# Minibinder mutants against a Fusarium protein

The target was a protein, or possibly one domain of it, from the Fusarium sambucinum species complex, listed as "Chromosome 3, complete genome".

Target sequence: MPTTSGTVSSFDGGNKITATFVVDGVQCTFNGSFDPPVGDFNSYDAKLDYSDIKQLTTQREFRGKVSSQNLIIDTNNGAKITSHSDKPISPVSQFSGRGSWEHS

Starting binder sequence: SSLAAILVGRYSDFLGRALKNGDSKEKINVLVLMIRHQKRRLKRAIKKADPEDQKDYRGLIKYADRLIAKAKRQ

The predicted pose of the binder on its target:
Amino acid sequence: MPTTSGTVSSFDGGNKITATFVVDGVQCTFNGSFDPPVGDFNSYDAKLDYSDIKQLTTQREFRGKVSSQNLIIDTNNGAKITSHSDKPISPVSQFSGRGSWEHS
Amino acid sequence: SSLAAILVGRYSDFLGRALKNGDSKEKINVLVLMIRHQKRRLKRAIKKADPEDQKDYRGLIKYADRLIAKAKRQ
């Protein structure tokens, strides 16, 4: 199962996420919205687990959870983003959302 | 303010941290790529921005360029 490293940032009061990874020389960026919002975080220590770059396309629903310093996002088609923050991501919660992948 | 401006700033901060921590060349190169992508978008956004935002965006570009140059020297 291929794994690559990248970044995850939240913004807009914790409503929005941007996650960026480089896969086979292609920059793949996921932009989405949390429901409910997740606390502020910025991490360049994120990992993307995927089976096929085709998973990293179009609009995807996701679910996830935040605990203490860890964020986990699973898209509905099997891609997984994990991220570790130096500071606690408060509060501990589960969430869902929707986002879109872009390749550049 | 533009999303590209936010990301240029954040990715530049990440690059600064990676350089300080002595992270791998692979991680540094990925961060440089991410900055360059958002920098191109920010340059396009300057054309439509009001004067105050234009000044801020140019400052972000200068900041990013300094860190990229530092990364290339290592």

All structures here were modeled, so every effect on binding is a prediction, not a measurement.

## Mutant 1

The first swap was Ile6 to Phe, in helix 1 of a starting binder that had no reliable pose on the target. Predicted affinity rose, and this became the running best. Phe6 rested against target Phe11, suggesting that an aromatic contact helped seat the helix.

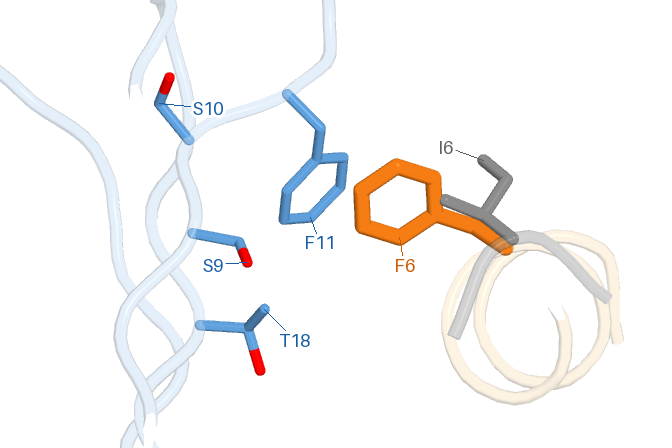
Ile6 to Phe near target Ser9, Ser10, Phe11 and Thr18, with the old side chain gray, the new one orange and target residues blue. Each close-up shows one of several predicted models, with close polar atoms joined by dashes; only those that persist from model to model count as bonds in the text.

## Mutant 2

Neighboring Leu7, which only grazed target Thr18, was changed to Phe. Computed binding went down, so Leu7 stayed. The binder no longer docked convincingly, perhaps because the ring did not fit at this edge of the interface.

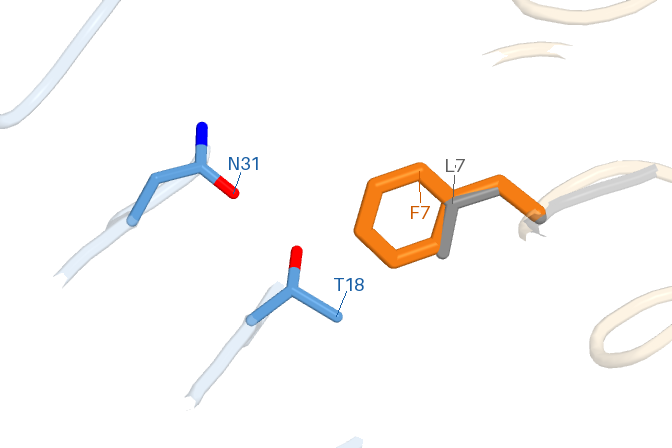
Leu7 to Phe, laid onto the earlier design's pose, near target Thr18 and Asn31.

## Mutant 3

Tyr11 to Asn was paired with Asp56 to Arg. Tyr11 had hydrogen-bonded to target Thr20, while Asp56, in helix 3, had no lasting target contact.

The mutant was a better predicted binder, and both swaps were kept. Asn11 just brushed target Thr7, and Arg56 stayed clear. Binder Phe6 gained target Thr18, and binder Met34 moved from target Thr7 to Phe21 and Gln27. Removing the bulky tyrosine may have let the helices settle, though neither swap was tested alone.

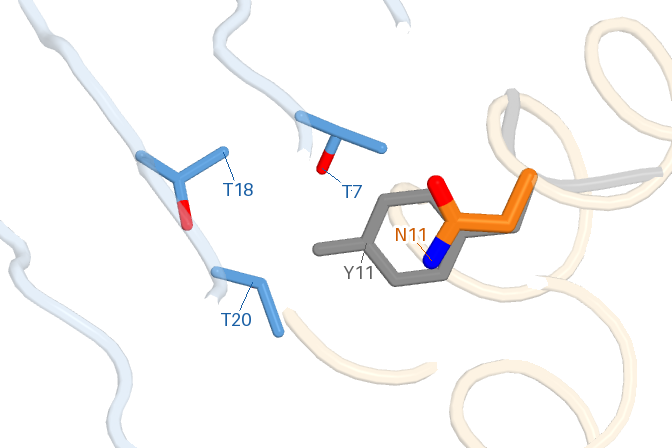
Tyr11 to Asn near target Thr7, Thr18 and Thr20.

## Mutant 4

Helix 2 received His37 to Asn and Arg41 to Leu. His37 had lain against target Gln27 and Ser104, hydrogen-bonding to the latter, and Arg41 had formed a salt bridge with target Glu102.

Computed binding went up, making this the running best. Asn37 kept the Gln27 contact and the Ser104 bond, Leu41 made no lasting contact, and binder Met34 traded target Gln27 for Val22. The salt bridge appeared dispensable, but the contacts did not explain the gain.

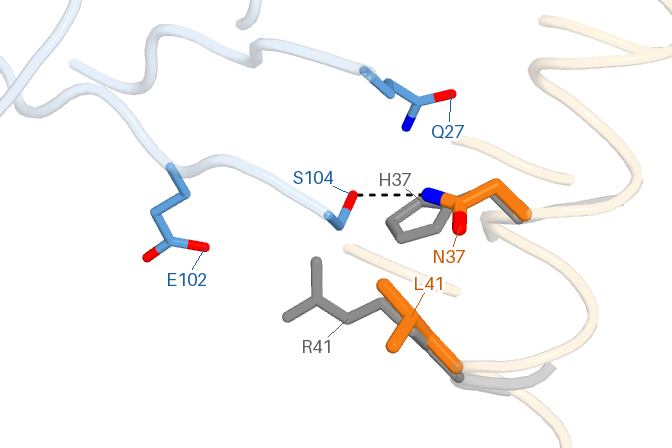
His37 to Asn and Arg41 to Leu near target Gln27, Glu102 and Ser104.

## Mutant 5

Phe14 to Trp altered a helix 1 residue nestled among target Thr7, Asn42, Ser43 and Tyr44. Predicted affinity fell sharply, and Phe14 was retained. No reliable pose remained, probably because the larger indole overfilled the site.

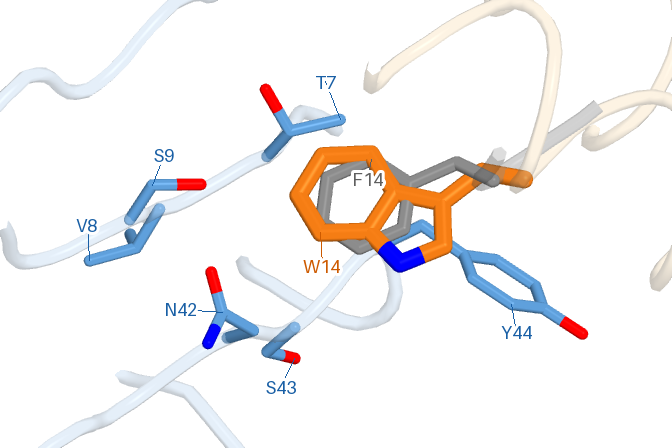
Phe14 to Trp near target Thr7, Val8, Ser9, Asn42, Ser43 and Tyr44.

## Mutant 6

Met34 to His came with Gln38 to Ser, both in helix 2. Met34 had covered target Thr20, Phe21 and Val22, while Gln38 had skimmed target Gln27 and Thr29.

This was a much poorer predicted binder and was dropped. His34 reached only Thr20, Ser38 had no lasting contact, and binder Asn37 lost its bond to target Ser104. A polar ring may have suited the strand surface poorly, but shortening Gln38 could also have contributed.

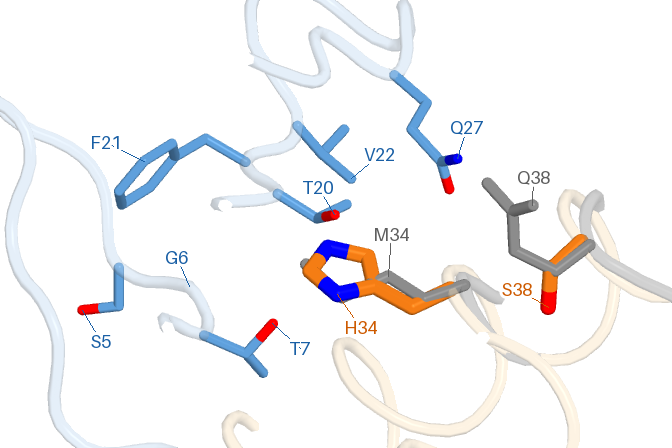
Met34 to His and Gln38 to Ser near target Thr20, Phe21, Val22 and Gln27.

## Mutant 7

The swaps were Lys27 to Phe and Leu33 to Glu, in helix 2. Lys27 had leaned on target Tyr44, and Leu33 on target Val22.

Computed binding went down steeply, and neither was kept. The model found no dependable pose. Either a rigid ring beside Tyr44 or a charge against nonpolar Val22 could have been responsible.

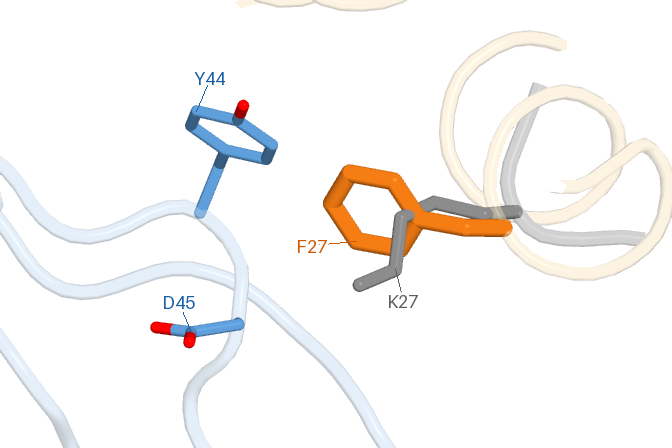
Lys27 to Phe near target Tyr44 and Asp45.

## Mutant 8

Helix 1 took Arg10 to Gln and Ala18 to Tyr. Arg10 had lain along target Asn42 and hydrogen-bonded to it, and Ala18 had touched target Tyr44.

Predicted affinity fell a long way, leaving the running best unchanged. The binding mode became uncertain. Tyrosine may have crowded Tyr44, although the effect of losing the arginine could not be separated out.

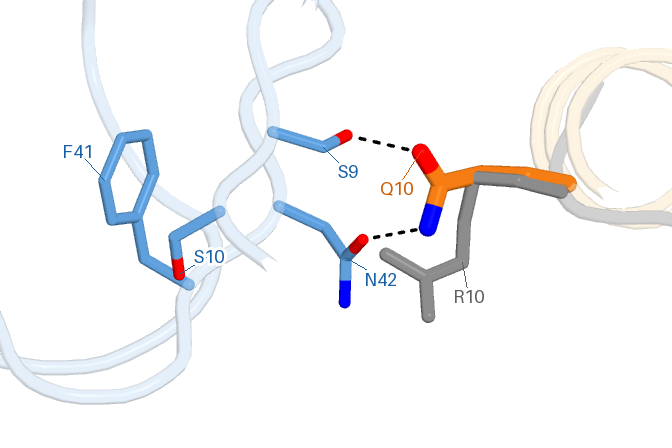
Arg10 to Gln near target Ser9, Ser10, Phe41 and Asn42.

## Mutant 9

Ala18 to Ile changed that same contact with target Tyr44, this time alone. The result was a far poorer predicted binder, so alanine stayed. Ile18 still touched Tyr44, but binder Asn21 and Asp23 lost their hydrogen bonds to it, and binder Leu31 lost contact. The extra bulk probably pushed the tyrosine away from its other partners.

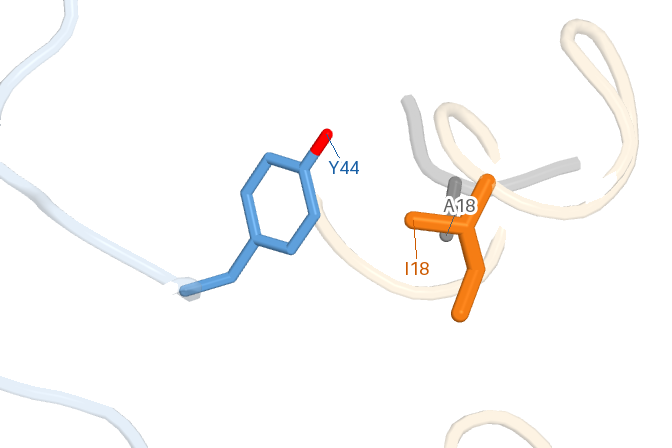
Ala18 to Ile beside target Tyr44.

## Mutant 10

Met34, lying across target Thr20, Phe21 and Val22, was swapped to Ile. Predicted affinity rose, and the mutant became the running best.

Ile34 sat against target Thr20 and Gln27. Binder Asn11 gained a hydrogen bond to target Thr7, and binder loop residue Asp23 now also pressed against target Tyr44, while binder Leu33 left target Val22. A shorter hydrophobic side chain may have allowed a closer overall fit.

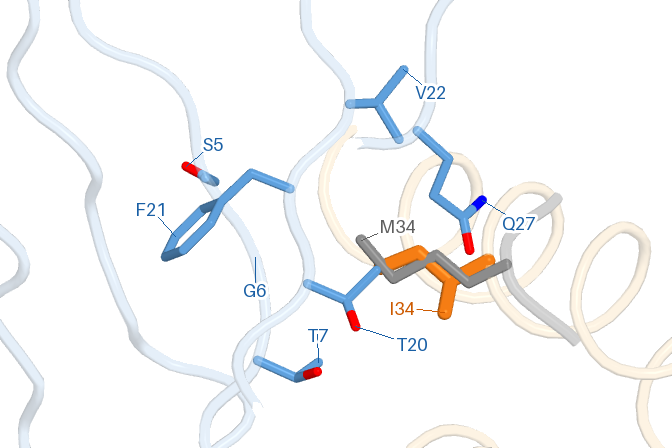
Met34 to Ile near target Thr7, Thr20, Phe21, Val22 and Gln27.

## Mutant 11

Phe6 to Leu was combined with Val30 to Met. Phe6 had contacted target Ser9 and Phe11, and Val30, in helix 2, had only grazed target Ser5.

Computed binding held about level, and the running best stood. Leu6 kept Phe11, and Met30 reached target Ser5 and Gly6. Binder Arg10 stopped lying along target Asn42 and bonded to the target Ser10 backbone. Leucine may have been an adequate substitute, or Met30 may have offset a loss.

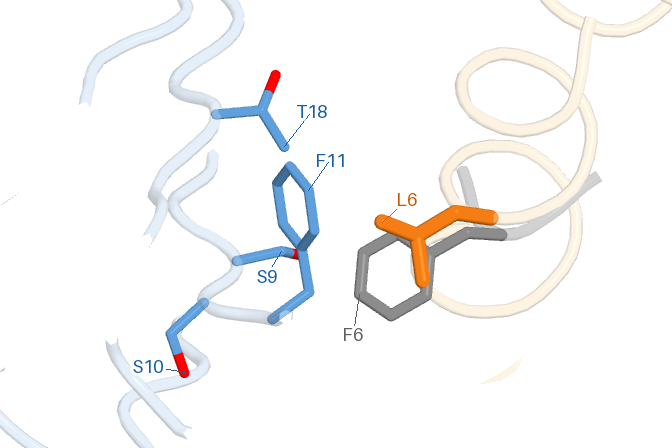
Phe6 to Leu near target Ser9, Ser10, Phe11 and Thr18.

## Mutant 12

Leu33, whose contact was a backbone hydrogen bond to target Gln27, was changed to Phe. Predicted affinity barely moved, so the swap was not adopted. Phe33 lay on target Val22 and Gly25, but the backbone bond disappeared, as did binder Asn11's bond to target Thr7. Gains and losses may have canceled.

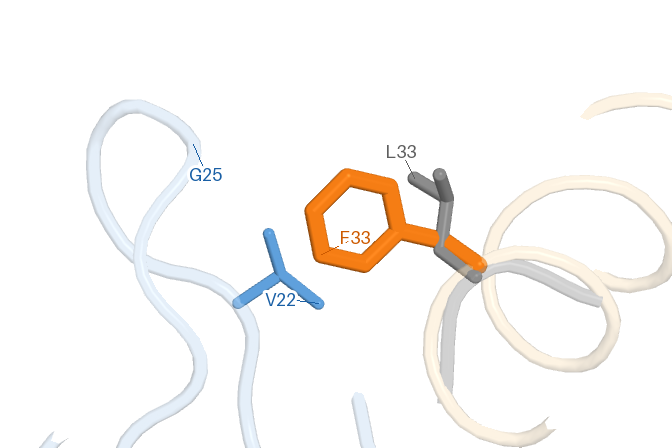
Leu33 to Phe near target Val22 and Gly25.

## Mutant 13

Phe14 to Ile was paired with Arg17 to Tyr in helix 1. Phe14 had sat among target Thr7, Asn42, Ser43 and Tyr44. Arg17 had flanked Tyr44 and formed a salt bridge with target Asp86.

Computed binding went far down, and both swaps were discarded. Ile14 lost Ser43, and Tyr17 kept Tyr44 without the salt bridge. Binder Arg10 found the target Phe41 backbone, but binder Ala18, Asn21 and Asp23 lost interactions with Tyr44. Either swap could have distorted the fit around that ring.

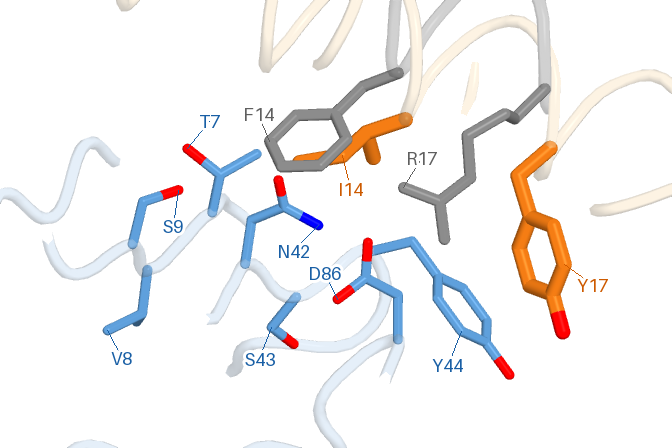
Phe14 to Ile and Arg17 to Tyr near target Thr7, Asn42, Ser43, Tyr44 and Asp86.

## Mutant 14

Arg17 to Met came with Asn29 to Ala. Arg17 had engaged target Tyr44 and Asp86, while Asn29, in helix 2, had no regular target partner.

The mutant was about as good a predicted binder as the running best, which stayed. Met17 kept the Tyr44 contact, and Ala29 remained clear. A flexible chain along the ring seemed to matter more than the lost salt bridge.

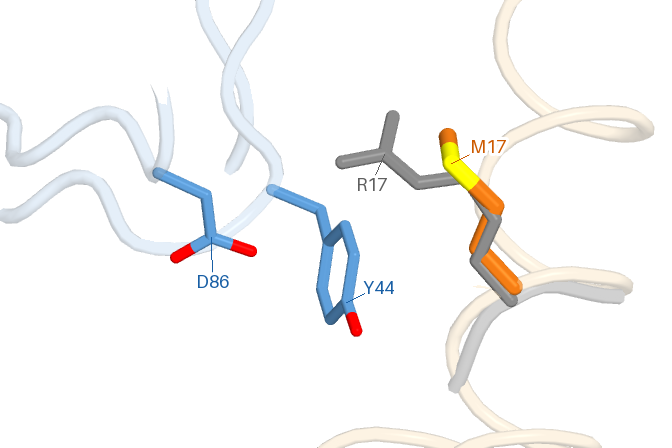
Arg17 to Met near target Tyr44 and Asp86.

## Mutant 15

Arg10 to Lys was combined with Leu33 to Phe. Arg10 had touched and hydrogen-bonded to target Asn42, and Leu33 had a backbone bond to target Gln27.

Predicted affinity was essentially unchanged, and neither swap was carried forward. Lys10 preserved both interactions with Asn42, and Phe33 again met target Val22 and Gly25. Either long, basic residue appeared to serve at position 10.

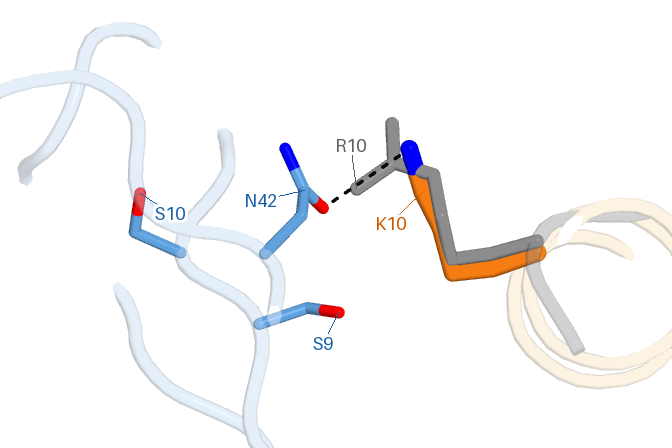
Arg10 to Lys near target Ser9, Ser10 and Asn42.

## Mutant 16

Leu33 to Phe, at the backbone bond to target Gln27, was joined by Gly59 to Ala, a helix 3 position without lasting target contact.

Computed binding stayed about the same, as did the running best. Phe33 covered target Val22 and Gly25, binder Asn11 lost its bond to target Thr7, and Ala59 stayed off the interface. Alanine generally favors helices, but no benefit showed here.

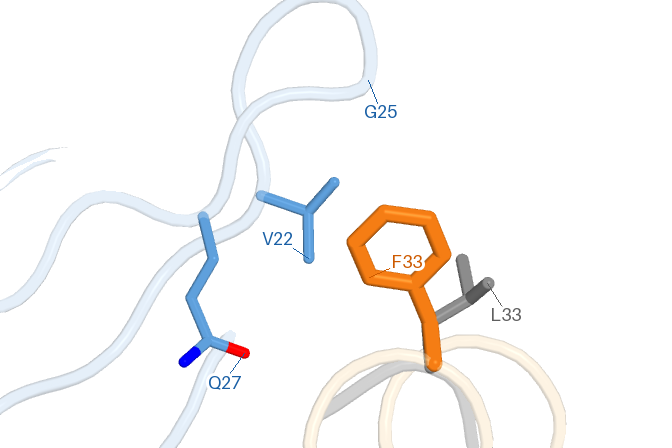
Leu33 to Phe near target Val22, Gly25 and Gln27.

## Mutant 17

Lys27 to Tyr replaced a side chain that ran along target Tyr44 and formed a salt bridge with target Asp45. Predicted affinity fell heavily, so Lys27 stayed.

Tyr27 touched target Ser5 and Tyr44, and binder Arg10 gained a bond to target Ser9. However, the salt bridge was gone, and binder Ala18 and Leu31 came off Tyr44. The ring probably disturbed the fit there, as Phe27 may have done earlier.

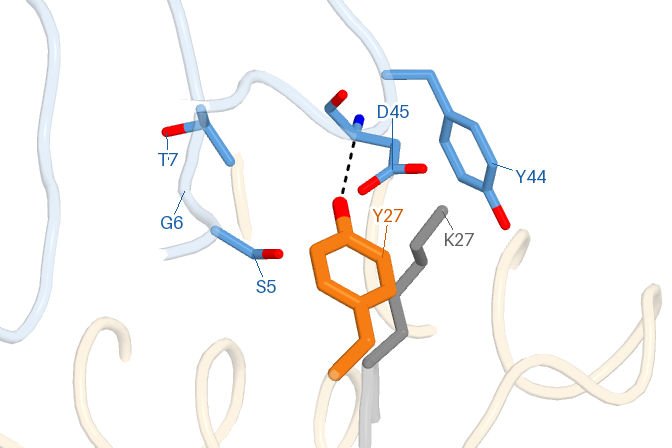
Lys27 to Tyr near target Ser5, Gly6, Thr7, Tyr44 and Asp45.

## Mutant 18

Helix 2 received Leu31 to Val and Ile34 to Asn. Leu31 had rested on target Tyr44, and Ile34 on target Thr20 and Gln27.

The pair made a much poorer predicted binder and was set aside. No convincing pose survived. Valine may have fallen short of Tyr44, or asparagine may have removed needed nonpolar surface.

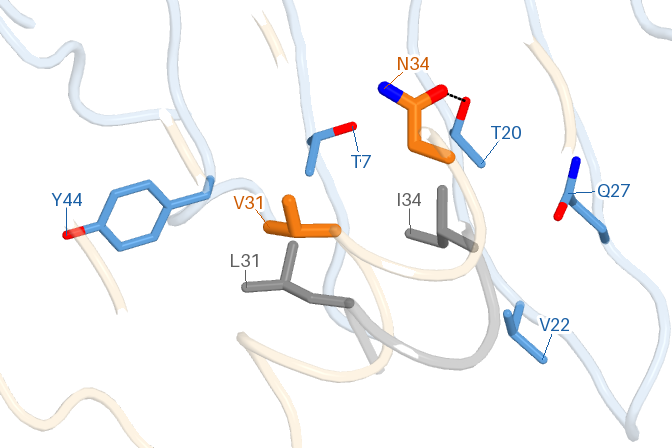
Ile34 to Asn and Leu31 to Val near target Thr7, Thr20, Val22, Gln27 and Tyr44.

## Mutant 19

Phe6 to Ile and Ile34 to Met restored the starting residues at these positions. Phe6 had contacted target Ser9 and Phe11, and Ile34 target Thr20 and Gln27.

Computed binding went down markedly, and the running best was retained. Ile6 had no lasting contact. Met34 spread over target Gly6, Thr20, Phe21 and Val22, while binder Asn11's bond to target Thr7 and binder Asp23's packing against target Tyr44 disappeared. Each swap had already been the less favored choice in a single comparison, so both probably contributed.

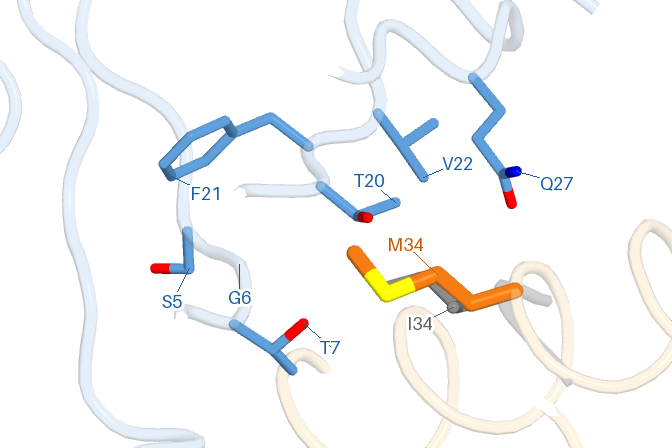
Ile34 to Met near target Gly6, Thr7, Thr20, Phe21, Val22 and Gln27.

## The final design and what the target favored

Mutant 10 was the overall best, a far better predicted binder than the start, with a confidently modeled interface. It carried Ile6 to Phe, Tyr11 to Asn, Met34 to Ile, His37 to Asn, Arg41 to Leu and Asp56 to Arg.

Final binder sequence: SSLAAFLVGRNSDFLGRALKNGDSKEKINVLVLIIRNQKRLLKRAIKKADPEDQKRYRGLIKYADRLIAKAKRQ

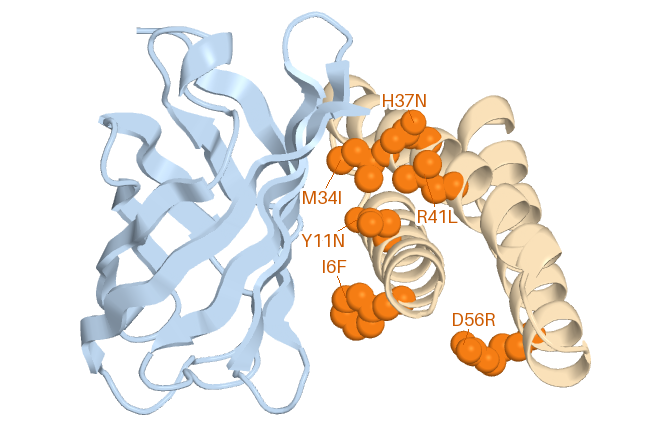
The final complex, with the target pale blue, the binder pale orange and side chains that differ from the start as orange spheres.

The predictions favored a close fit around target Tyr44, built from binder Phe14, a small Ala18, Leu31, hydrogen bonds from Asn21 and Asp23, and flexible chains at 17 and 27. Methionine could stand in for binder Arg17, while binder Lys27 also paired with target Asp45.

Along the target's strands, the models favored Phe, or possibly Leu, at binder position 6 against Phe11, Arg or Lys at 10 against Asn42, and a compact hydrophobic Ile at 34 against Thr20 and Gln27. Polar binder residues completed the interface, with Asn11 bonding to target Thr7, Asn37 to target Gln27 and Ser104, and Gln38 to target Gln27. Binder position 33 accepted Leu or Phe.

The clearest thing to avoid was added bulk around target Tyr44, as with binder Trp14, Ile18 or Tyr27. Phe at binder position 7 also lowered predicted affinity, and polar residues at 34 were disfavored, though they were tested only alongside other swaps.